Redesigning a nanobody against GrpE

The target is the nucleotide exchange factor GrpE from Actinomycetes, or possibly one domain of it. GrpE helps the chaperone DnaK release ADP. The site is a patch of short strands and loops, where nonpolar side chains and exposed backbone lie among charged residues.

Target sequence: MSGTEQGGTASDHAVETTLETTIADELLDQALAERRALVQLCLYALDRARSAGVVERLEEGLAAIGVTAVRPDGERFDPSRHEAGGTVPTPDASLDGVVAETEVVGFADRGRTLRAPIVTVYTAR

Starting nanobody, 115 residues: EVQLVESGGGLVQAGESLRLSCAASGSISSFEIMGWYRQPPGKQREGVAAIFDDDKAAYAESVKGRFAISKANAKNTVYLQMNSLRPEDTAVYYCKVFVKGEYYWGQGTQVTVSS

Folding the sequences together gives this model.
């Protein structure tokens, strides 16, 4: 452990700084992992909430940490970003392929998709 | 209940084509939505193409103009024609159908595109 003087104070500071940086990185990794787990628990609760007030409060709390709801109502359906869970017929040809309603809210974490929204899509008839 | 079986995957060189098939069986009268998804190595599964009961199709931007989804209602089969394949198209490809409010997934078929 303690050898003789190892190049003086600079060498001791370098080792101490490296250890402090490693510990900080581990604590950050743990905090991020716990954050992800709590977010998933919030999504589980949100999907099962029977009160609009509970849903709103959960979404506000998630938004405060950068986890934002995705409701693509009125956007064009895109299979890479949306899950289709049904269709709604429409006589309006201009709505063909447009998202009619978000059935299950999607979420993104600071721009990264956590889950795609499940939507109904207009089909022209 | 619905069972889906994908076929047509394999190893091909970049620029070549493959045609995937997904045969549906079981208690089926009609599909509202049929689609293809893919899971590249180490990545999340992503939607590639969807076809609705009126034969209209939607595509991910990354495959527009190269892939074509179609179906044969008499055979309860959906197809994915994949042209001009690129190494980044390498993935396990899954079909999915939506019937009577339920999603059903196939087991997947491997597509590997070598450069």
């Amino acid at each position: 452990m303690s050898g003789t003087e190892q190049g003086g104070t600079a060498s001791d500071h370098a080792v101490e700084t490296t250890l402090e940086t490693t510990i900080a990185d581990e604590l950050l990794d743990q905090a991020l992992a716990e954050r992800r787990a709590l977010v998933q628990l919030c999504l589980y609760a949100l999907d099962r909430a029977r009160s609009a007030g509970v849903v709103e409060r959960l979404e506000e709390g998630l938004a405060a940490i950068g986890v934002t709801a995705v409701r693509p109502d009125g956007e064009r359906f895109d299979p890479s970003r949306h899950e289709a869970g049904g269709t709604v017929p429409t006589p309006d040809a201009s709505l063909d392929g447009v998202v009619a309603e978000t059935e299950v809210v999607g979420f993104a974490d600071r721009g990264r998709t956590l889950r795609a929204p499940i939507v109904t899509v207009y089909t022209a008839r | 209940e619905v069972q889906l079986v994908e076929s047509g995957g394999g190893l091909v060189q970049a620029g070549e084509s493959l045609r995937l098939s997904c045969a549906a069986s079981g208690s089926i009268s009609s599909f509202e939505i049929m689609g293809w998804y893919r899971q590249p190595p180490g990545k999340q599964r992503e939607g590639v193409a969807a076809i609705f009961d009126d034969d209209k199709a939607a595509y991910a931007e990354s495959v527009k103009g190269r892939f074509a989804i179609s179906k044969a209602n008499a055979k309860n089969t959906v197809y994915l024609q994949m042209n001009s394949l690129r190494p980044e198209d390498t993935a396990v490809y899954y079909c999915k159908v939506f019937v009577k409010g339920e999603y059903y997934w196939g087991q997947g078929t491997q597509v590997t595109v070598s450069s």

Numbering runs sequentially along each chain and follows no antibody scheme. All structures and binding effects here are model predictions, so experiments could tell a different story. Each mutant is compared with the parent, the best design up to that point. Mutations are always in the nanobody.

1. Could F to K at position 52 and D to Q at position 54 weaken binding? In CDR2, F52 rests on the target's F77, T87, V121 and T123, while D54 sits near the like charge of target D96. Yes, the prediction is far worse. The mutant has no reliable placement, so contacts cannot explain it, but lysine's charge plausibly suits that largely nonpolar patch poorly.

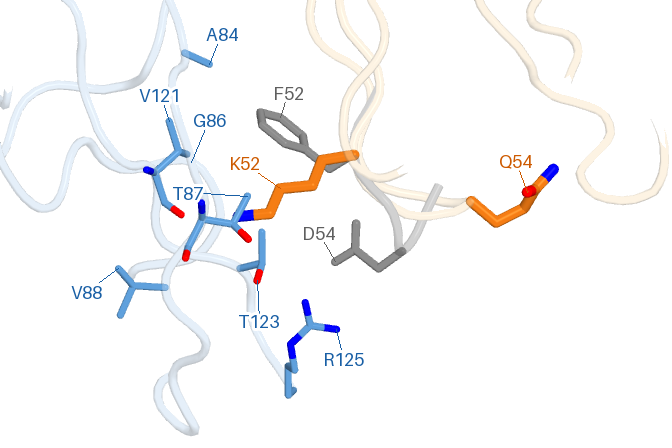
F to K at 52 and D to Q at 54, overlaid on the parent's pose near target T87, V121 and T123, with old side chains gray, new ones orange and target residues blue. In every panel, a dashed line is a polar contact in that particular model; the text counts only contacts that most of the models share.

2. Is a mutant with F to V at position 52 and D to K at position 54 worth synthesizing for tighter binding? The same aromatic contacts and acidic neighbor are in play. No, it is predicted to bind worse. V52 reaches only target F77, and K54 finds no lasting partner, even with D96 available. Valine may be too short to span the patch.

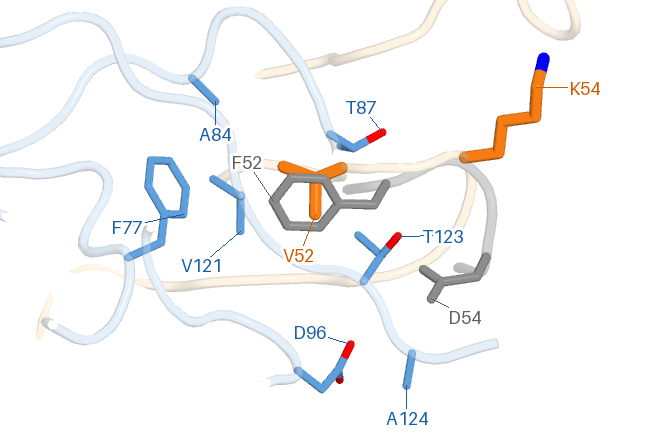
F to V at 52 and D to K at 54, with target F77, D96 and V121.

3. Is binding tighter or looser with A to R at position 50, F to W at position 52 and Y to V at position 59? Flanking the well-packed F52, A50 grazes target F77, and Y59 skims D78 and P79. Much looser, the model predicts, and it settles on no convincing complex. Two enlarged side chains may crowd the surface, though neither is tested alone.

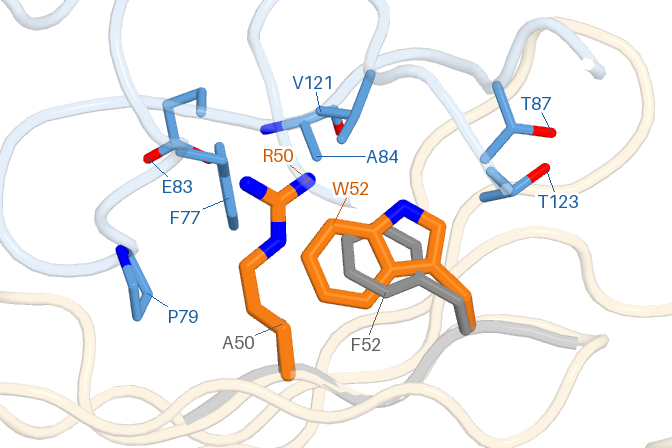
F to W at 52 and A to R at 50, overlaid on the parent's pose near target F77 and V121.

4. Could I to R at position 33 and D to P at position 53 weaken the interaction? I33, in CDR1, lies against the target's A84, G86 and T87, and D53 forms a salt bridge with target R125. Yes, a large loss is predicted, with no trustworthy pose to inspect. Proline cannot make that bridge, and arginine may be too bulky for a spot so near the target's backbone.

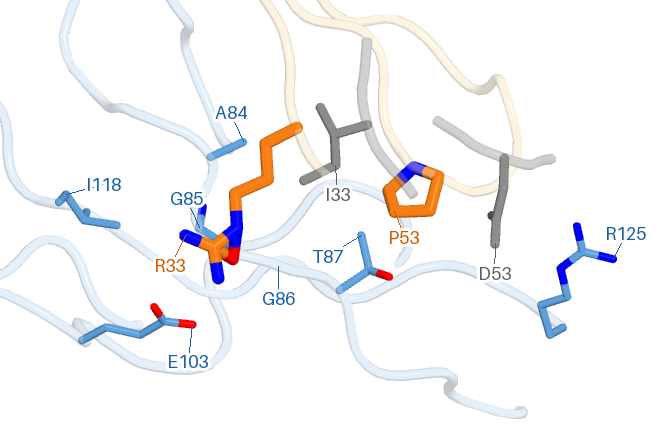
I to R at 33 and D to P at 53, with target A84, T87 and R125.

5. Is it worth making F to M at position 52, K to L at position 56 and Y to D at position 103? F52 covers its patch, K56 pairs with target D96, and Y103, in CDR3, hydrogen-bonds to the backbone of target A84 and G85. Probably not; predicted binding looks unchanged. M52 keeps F77, V121 and T123, L56 leans on D96 and G97, and D103 loses touch. A flexible nonpolar chain can apparently stand in for the ring at 52.

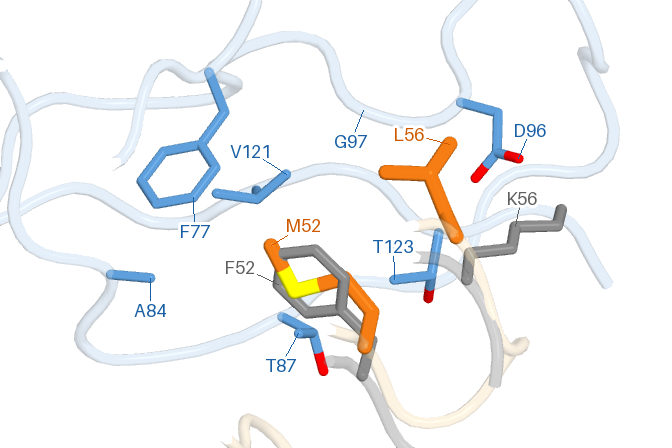
F to M at 52 and K to L at 56, with target F77, D96, G97 and V121.

6. Do F to V at position 98 and G to R at position 101 tighten or loosen binding? Within CDR3, F98 lies over the target's G85 and G86, while G101 has no steady partner. They are predicted to tighten it, and this mutant becomes the parent. V98 keeps G85, and R101 forms a salt bridge with target E103. The new charge pair may help, but the smaller residue at 98 could matter as much.

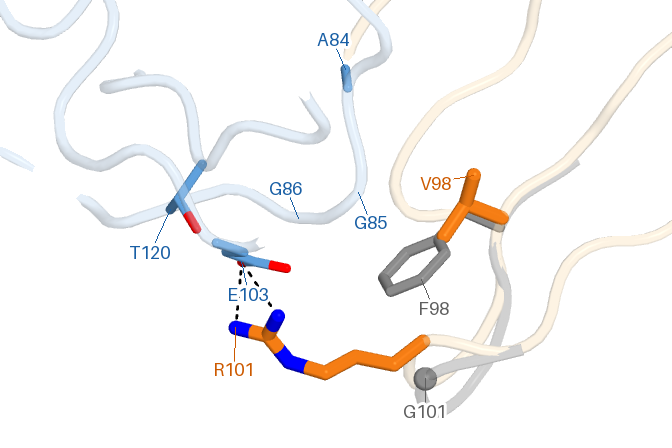
F to V at 98 and G to R at 101, with target G85, G86 and E103.

7. Could I to V at position 33 and F to L at position 52 weaken binding? I33 runs along the target from A84 to T87, and F52 touches F77, A84, T87, V121 and T123. Unlikely; the model expects stronger binding, so both carry forward. V33 keeps just A84, and L52 keeps V121 and T123. Meanwhile the nanobody's A50 meets F77 and its D53 gains a hydrogen bond to T123, suggesting that smaller side chains let their neighbors settle closer.

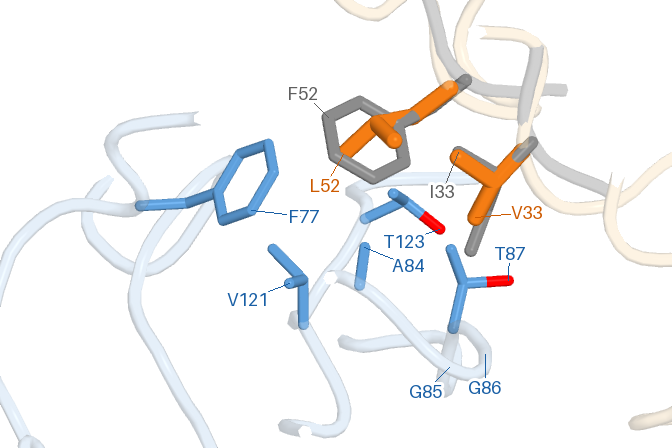
F to L at 52 and I to V at 33, with target A84, V121 and T123.

8. Is a mutant with D to K at position 53, D to S at position 54 and R to I at position 101 worth synthesizing? D53 bonds to the target's T87, T123 and R125, D54 touches T123 near D96, and R101 pairs with E103. No, predicted binding is far worse. S54 hydrogen-bonds to D96 and T123, but K53 only brushes T123 and I101 loses contact. Replacing the acid that faces R125 with a positive charge is a likely cost.

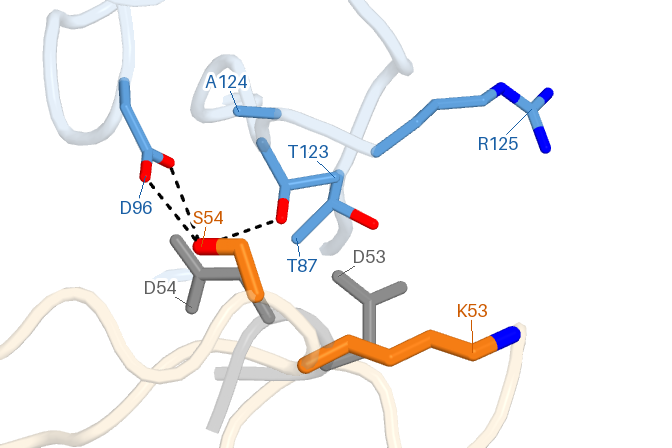
D to S at 54 and D to K at 53, with target D96, T123 and R125.

9. Is binding tighter or looser with L to I at position 52, A to K at position 58 and Y to F at position 59? L52 contacts target V121 and T123, A58 rests on F77 and P79, and Y59 is peripheral. Far looser, by prediction. I52 touches F77, T87 and V121, the nanobody's D53 loses T87, and K58 approaches the like charge of target R76. Both repulsion and isoleucine's different branching could contribute.

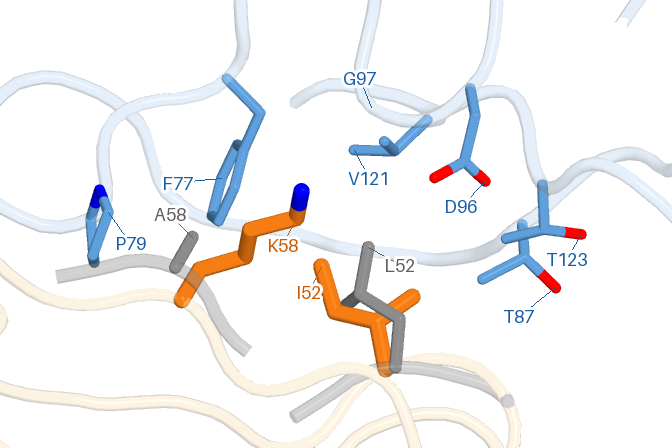
L to I at 52 and A to K at 58, with target F77, P79 and V121.

10. Could Y to F at position 59 and Y to I at position 103 weaken the interaction? Y59 skims target D78 and P79, while Y103 lies against G85 and I118. Unlikely; predicted binding stays similar, and the parent is kept. F59 remains marginal, I103 just grazes E83, and the nanobody's R101 loses its salt bridge. Neither tyrosine looks essential, which points to 52 or 58 for the previous mutant's loss.

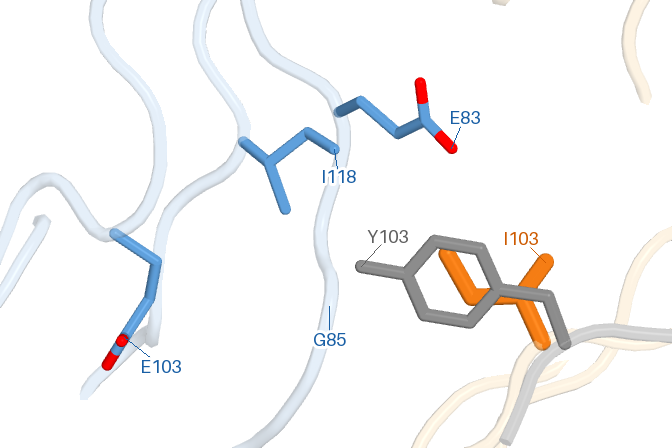
Y to I at 103, with target E83, G85 and I118.

11. Is it worth making E to Q at position 32 and K to R at position 56? E32, in CDR1, touches target G86, and K56 forms a salt bridge with D96. No, the mutant is predicted to bind far worse. Q32 hydrogen-bonds to the T87 backbone, and R56 keeps the bridge but comes near target R76. That repulsion may hurt, though the contacts hardly explain so large a drop.

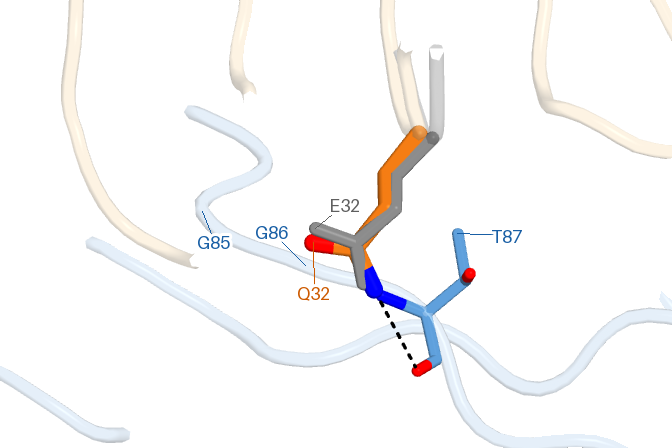
E to Q at 32, with target G85, G86 and T87.

12. Do D to G at position 53 and R to T at position 101 tighten or loosen binding? D53 links the target's T87, T123 and R125, while R101 contacts G86 and E103. They loosen it, according to the model. G53 has only a glancing contact with T87, and T101 has no steady one. Both salt bridges vanish, and losing D53's hydrogen bonds probably adds to the cost.

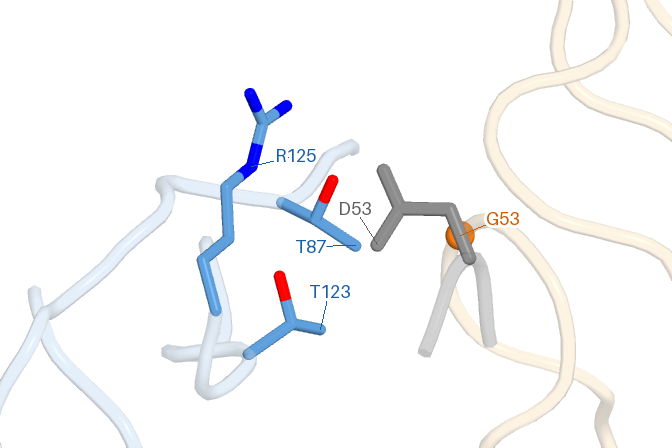
D to G at 53, with target T87, T123 and R125.

13. Could D to N at position 54, A to F at position 58 and Y to P at position 103 weaken binding? D54 sits near the target's acidic D96, A58 touches F77 and P79, and Y103 meets G85 and I118. Unlikely; binding is predicted to strengthen, making this the new parent. N54 hydrogen-bonds to D96 and the A124 backbone, F58 adds G97, and P103 makes no lasting contact. Relieved repulsion and broader packing are both plausible contributors.

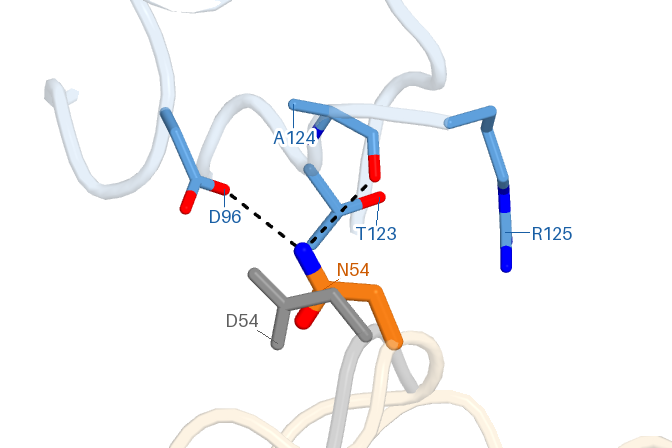
D to N at 54, with target D96, T123 and A124.

14. Is a mutant with V to L at position 33 and D to L at position 53 worth synthesizing? V33 touches target A84 and G86, and D53 holds T87, T123 and R125. No, the model expects far worse binding. L33 keeps only A84, and L53 loses contact. Leucine resembles aspartate in shape but lacks its charge and hydrogen bonding, which probably matters here.

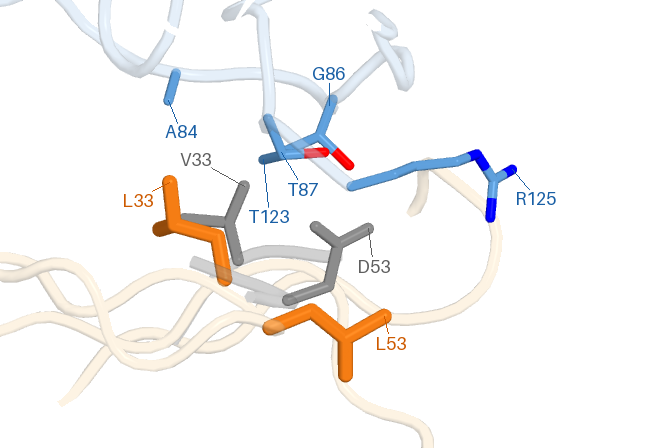
D to L at 53 and V to L at 33, with target A84, T87 and R125.

15. Is binding tighter or looser with L to Y at position 52, F to I at position 58 and K to L at position 96? L52 contacts the target's T87, V121 and T123, F58 covers F77, P79 and G97, and K96, in CDR3, pairs with E83. Much looser in the prediction, with no dependable docking. Tyrosine may be too large or polar at 52, but the three effects cannot be separated.

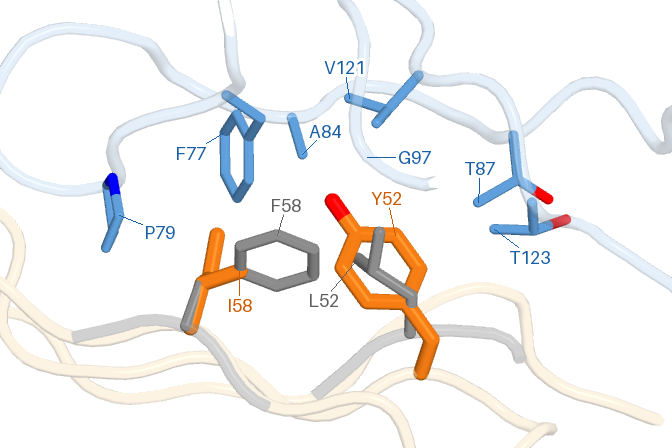
L to Y at 52 and F to I at 58, overlaid on the parent's pose near target F77, P79 and V121.

16. Could E to D at position 32 and R to Y at position 101 weaken the interaction? In this parent, both residues touch target G86 and hydrogen-bond to the T87 backbone. Unlikely; predicted affinity stays similar, and the parent stands. D32 nearly loses contact, while Y101 lies over G85 and G86 and hydrogen-bonds to E103 and T120. Gains and losses may cancel.

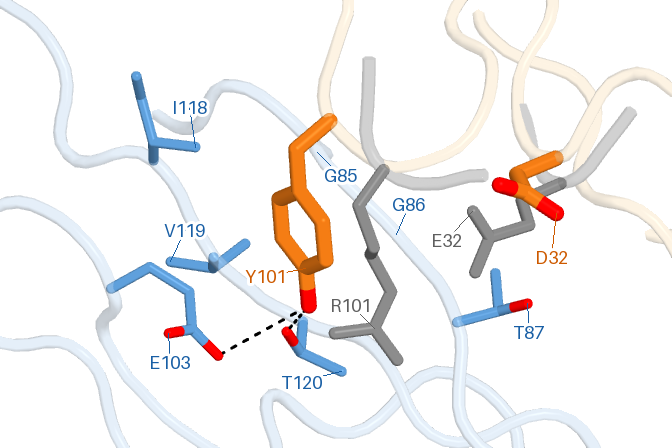
R to Y at 101 and E to D at 32, with target G86, E103 and T120.

17. Is it worth making E to S at position 32 and D to W at position 53? E32 reaches target G86 and T87, and D53 bonds to T87, T123 and R125. No, predicted binding is worse. S32 makes only faint contact. W53 touches all of aspartate's partners and hydrogen-bonds to T87, but the salt bridge goes and the nanobody's L52 loses V121 and T123. Bulk seems a poor substitute for the acid.

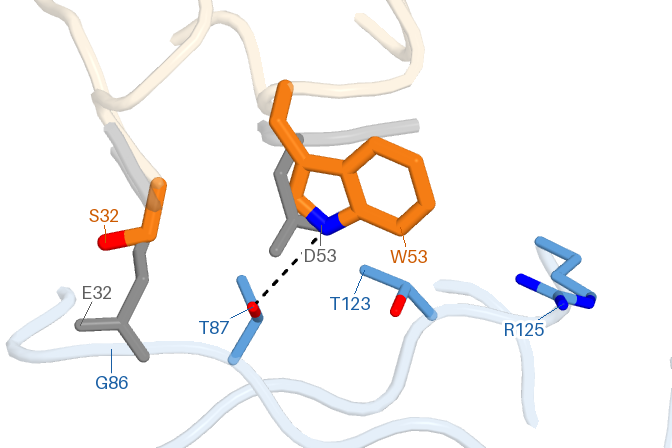
D to W at 53 and E to S at 32, with target T87, T123 and R125.

18. Do K to H at position 96 and R to T at position 101 tighten or loosen binding? K96 bonds to target E83 and the A84 backbone, and R101 contacts G86 and T87. Neither; predicted affinity roughly matches the parent, which is retained. H96 and T101 merely brush the target, so their predecessors' contacts appear dispensable. This also implicates position 53 in mutant 12, which shares T101.

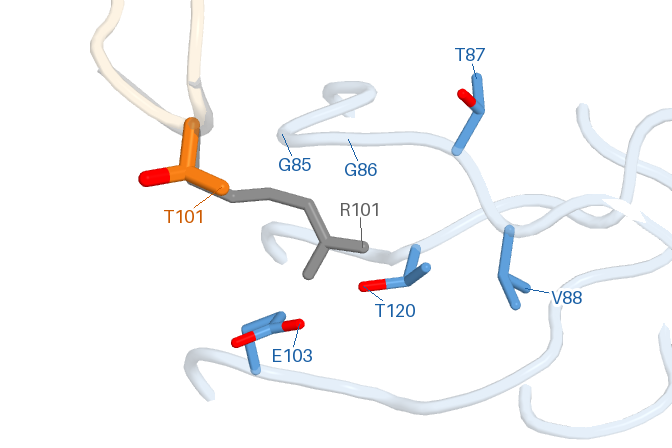
R to T at 101, with target G85, G86 and T87.

The best design overall is mutant 13, with a confidently modelled interface and far better predicted binding than the start. It carries V33, L52, N54, F58, V98, R101 and P103.

Final sequence: EVQLVESGGGLVQAGESLRLSCAASGSISSFEVMGWYRQPPGKQREGVAAILDNDKAFYAESVKGRFAISKANAKNTVYLQMNSLRPEDTAVYYCKVVVKREPYWGQGTQVTVSS

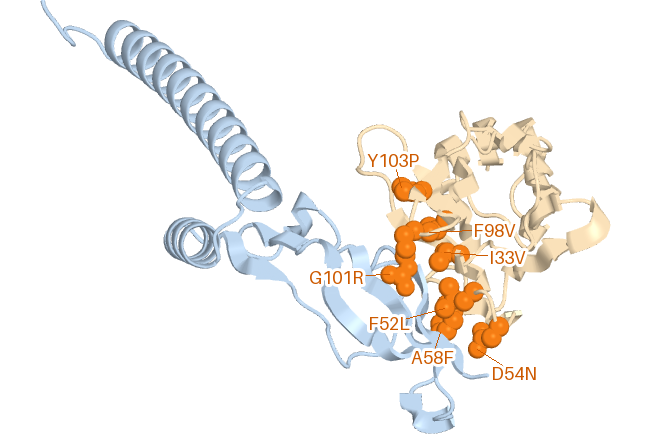
The final complex, with the target pale blue, the nanobody pale orange and side chains that differ from the start as orange spheres.

So what does this GrpE site want? The predictions favor an interface carried by CDR2, although every mutant combines mutations, so single-position preferences are inferences. The clearest is aspartate at 53, facing the target's T87, T123 and R125: every mutant that replaces it fares worse. At 52, they favor an uncharged, nonpolar side chain against V121 and T123, with leucine in the best design and methionine or phenylalanine workable. They also favor asparagine at 54 beside target D96, phenylalanine at 58 over F77 and P79, and compact valines at 33 and 98 against the stretch from A84 to G86.

Positions 101 and 103 tolerate varied side chains, and 96 accepts histidine. The predictions argue against bulky or charged residues at 33 and 50, against lysine, tryptophan, tyrosine or beta-branched residues at 52, and against positive side chains at 56 or 58 that reach toward the target's R76.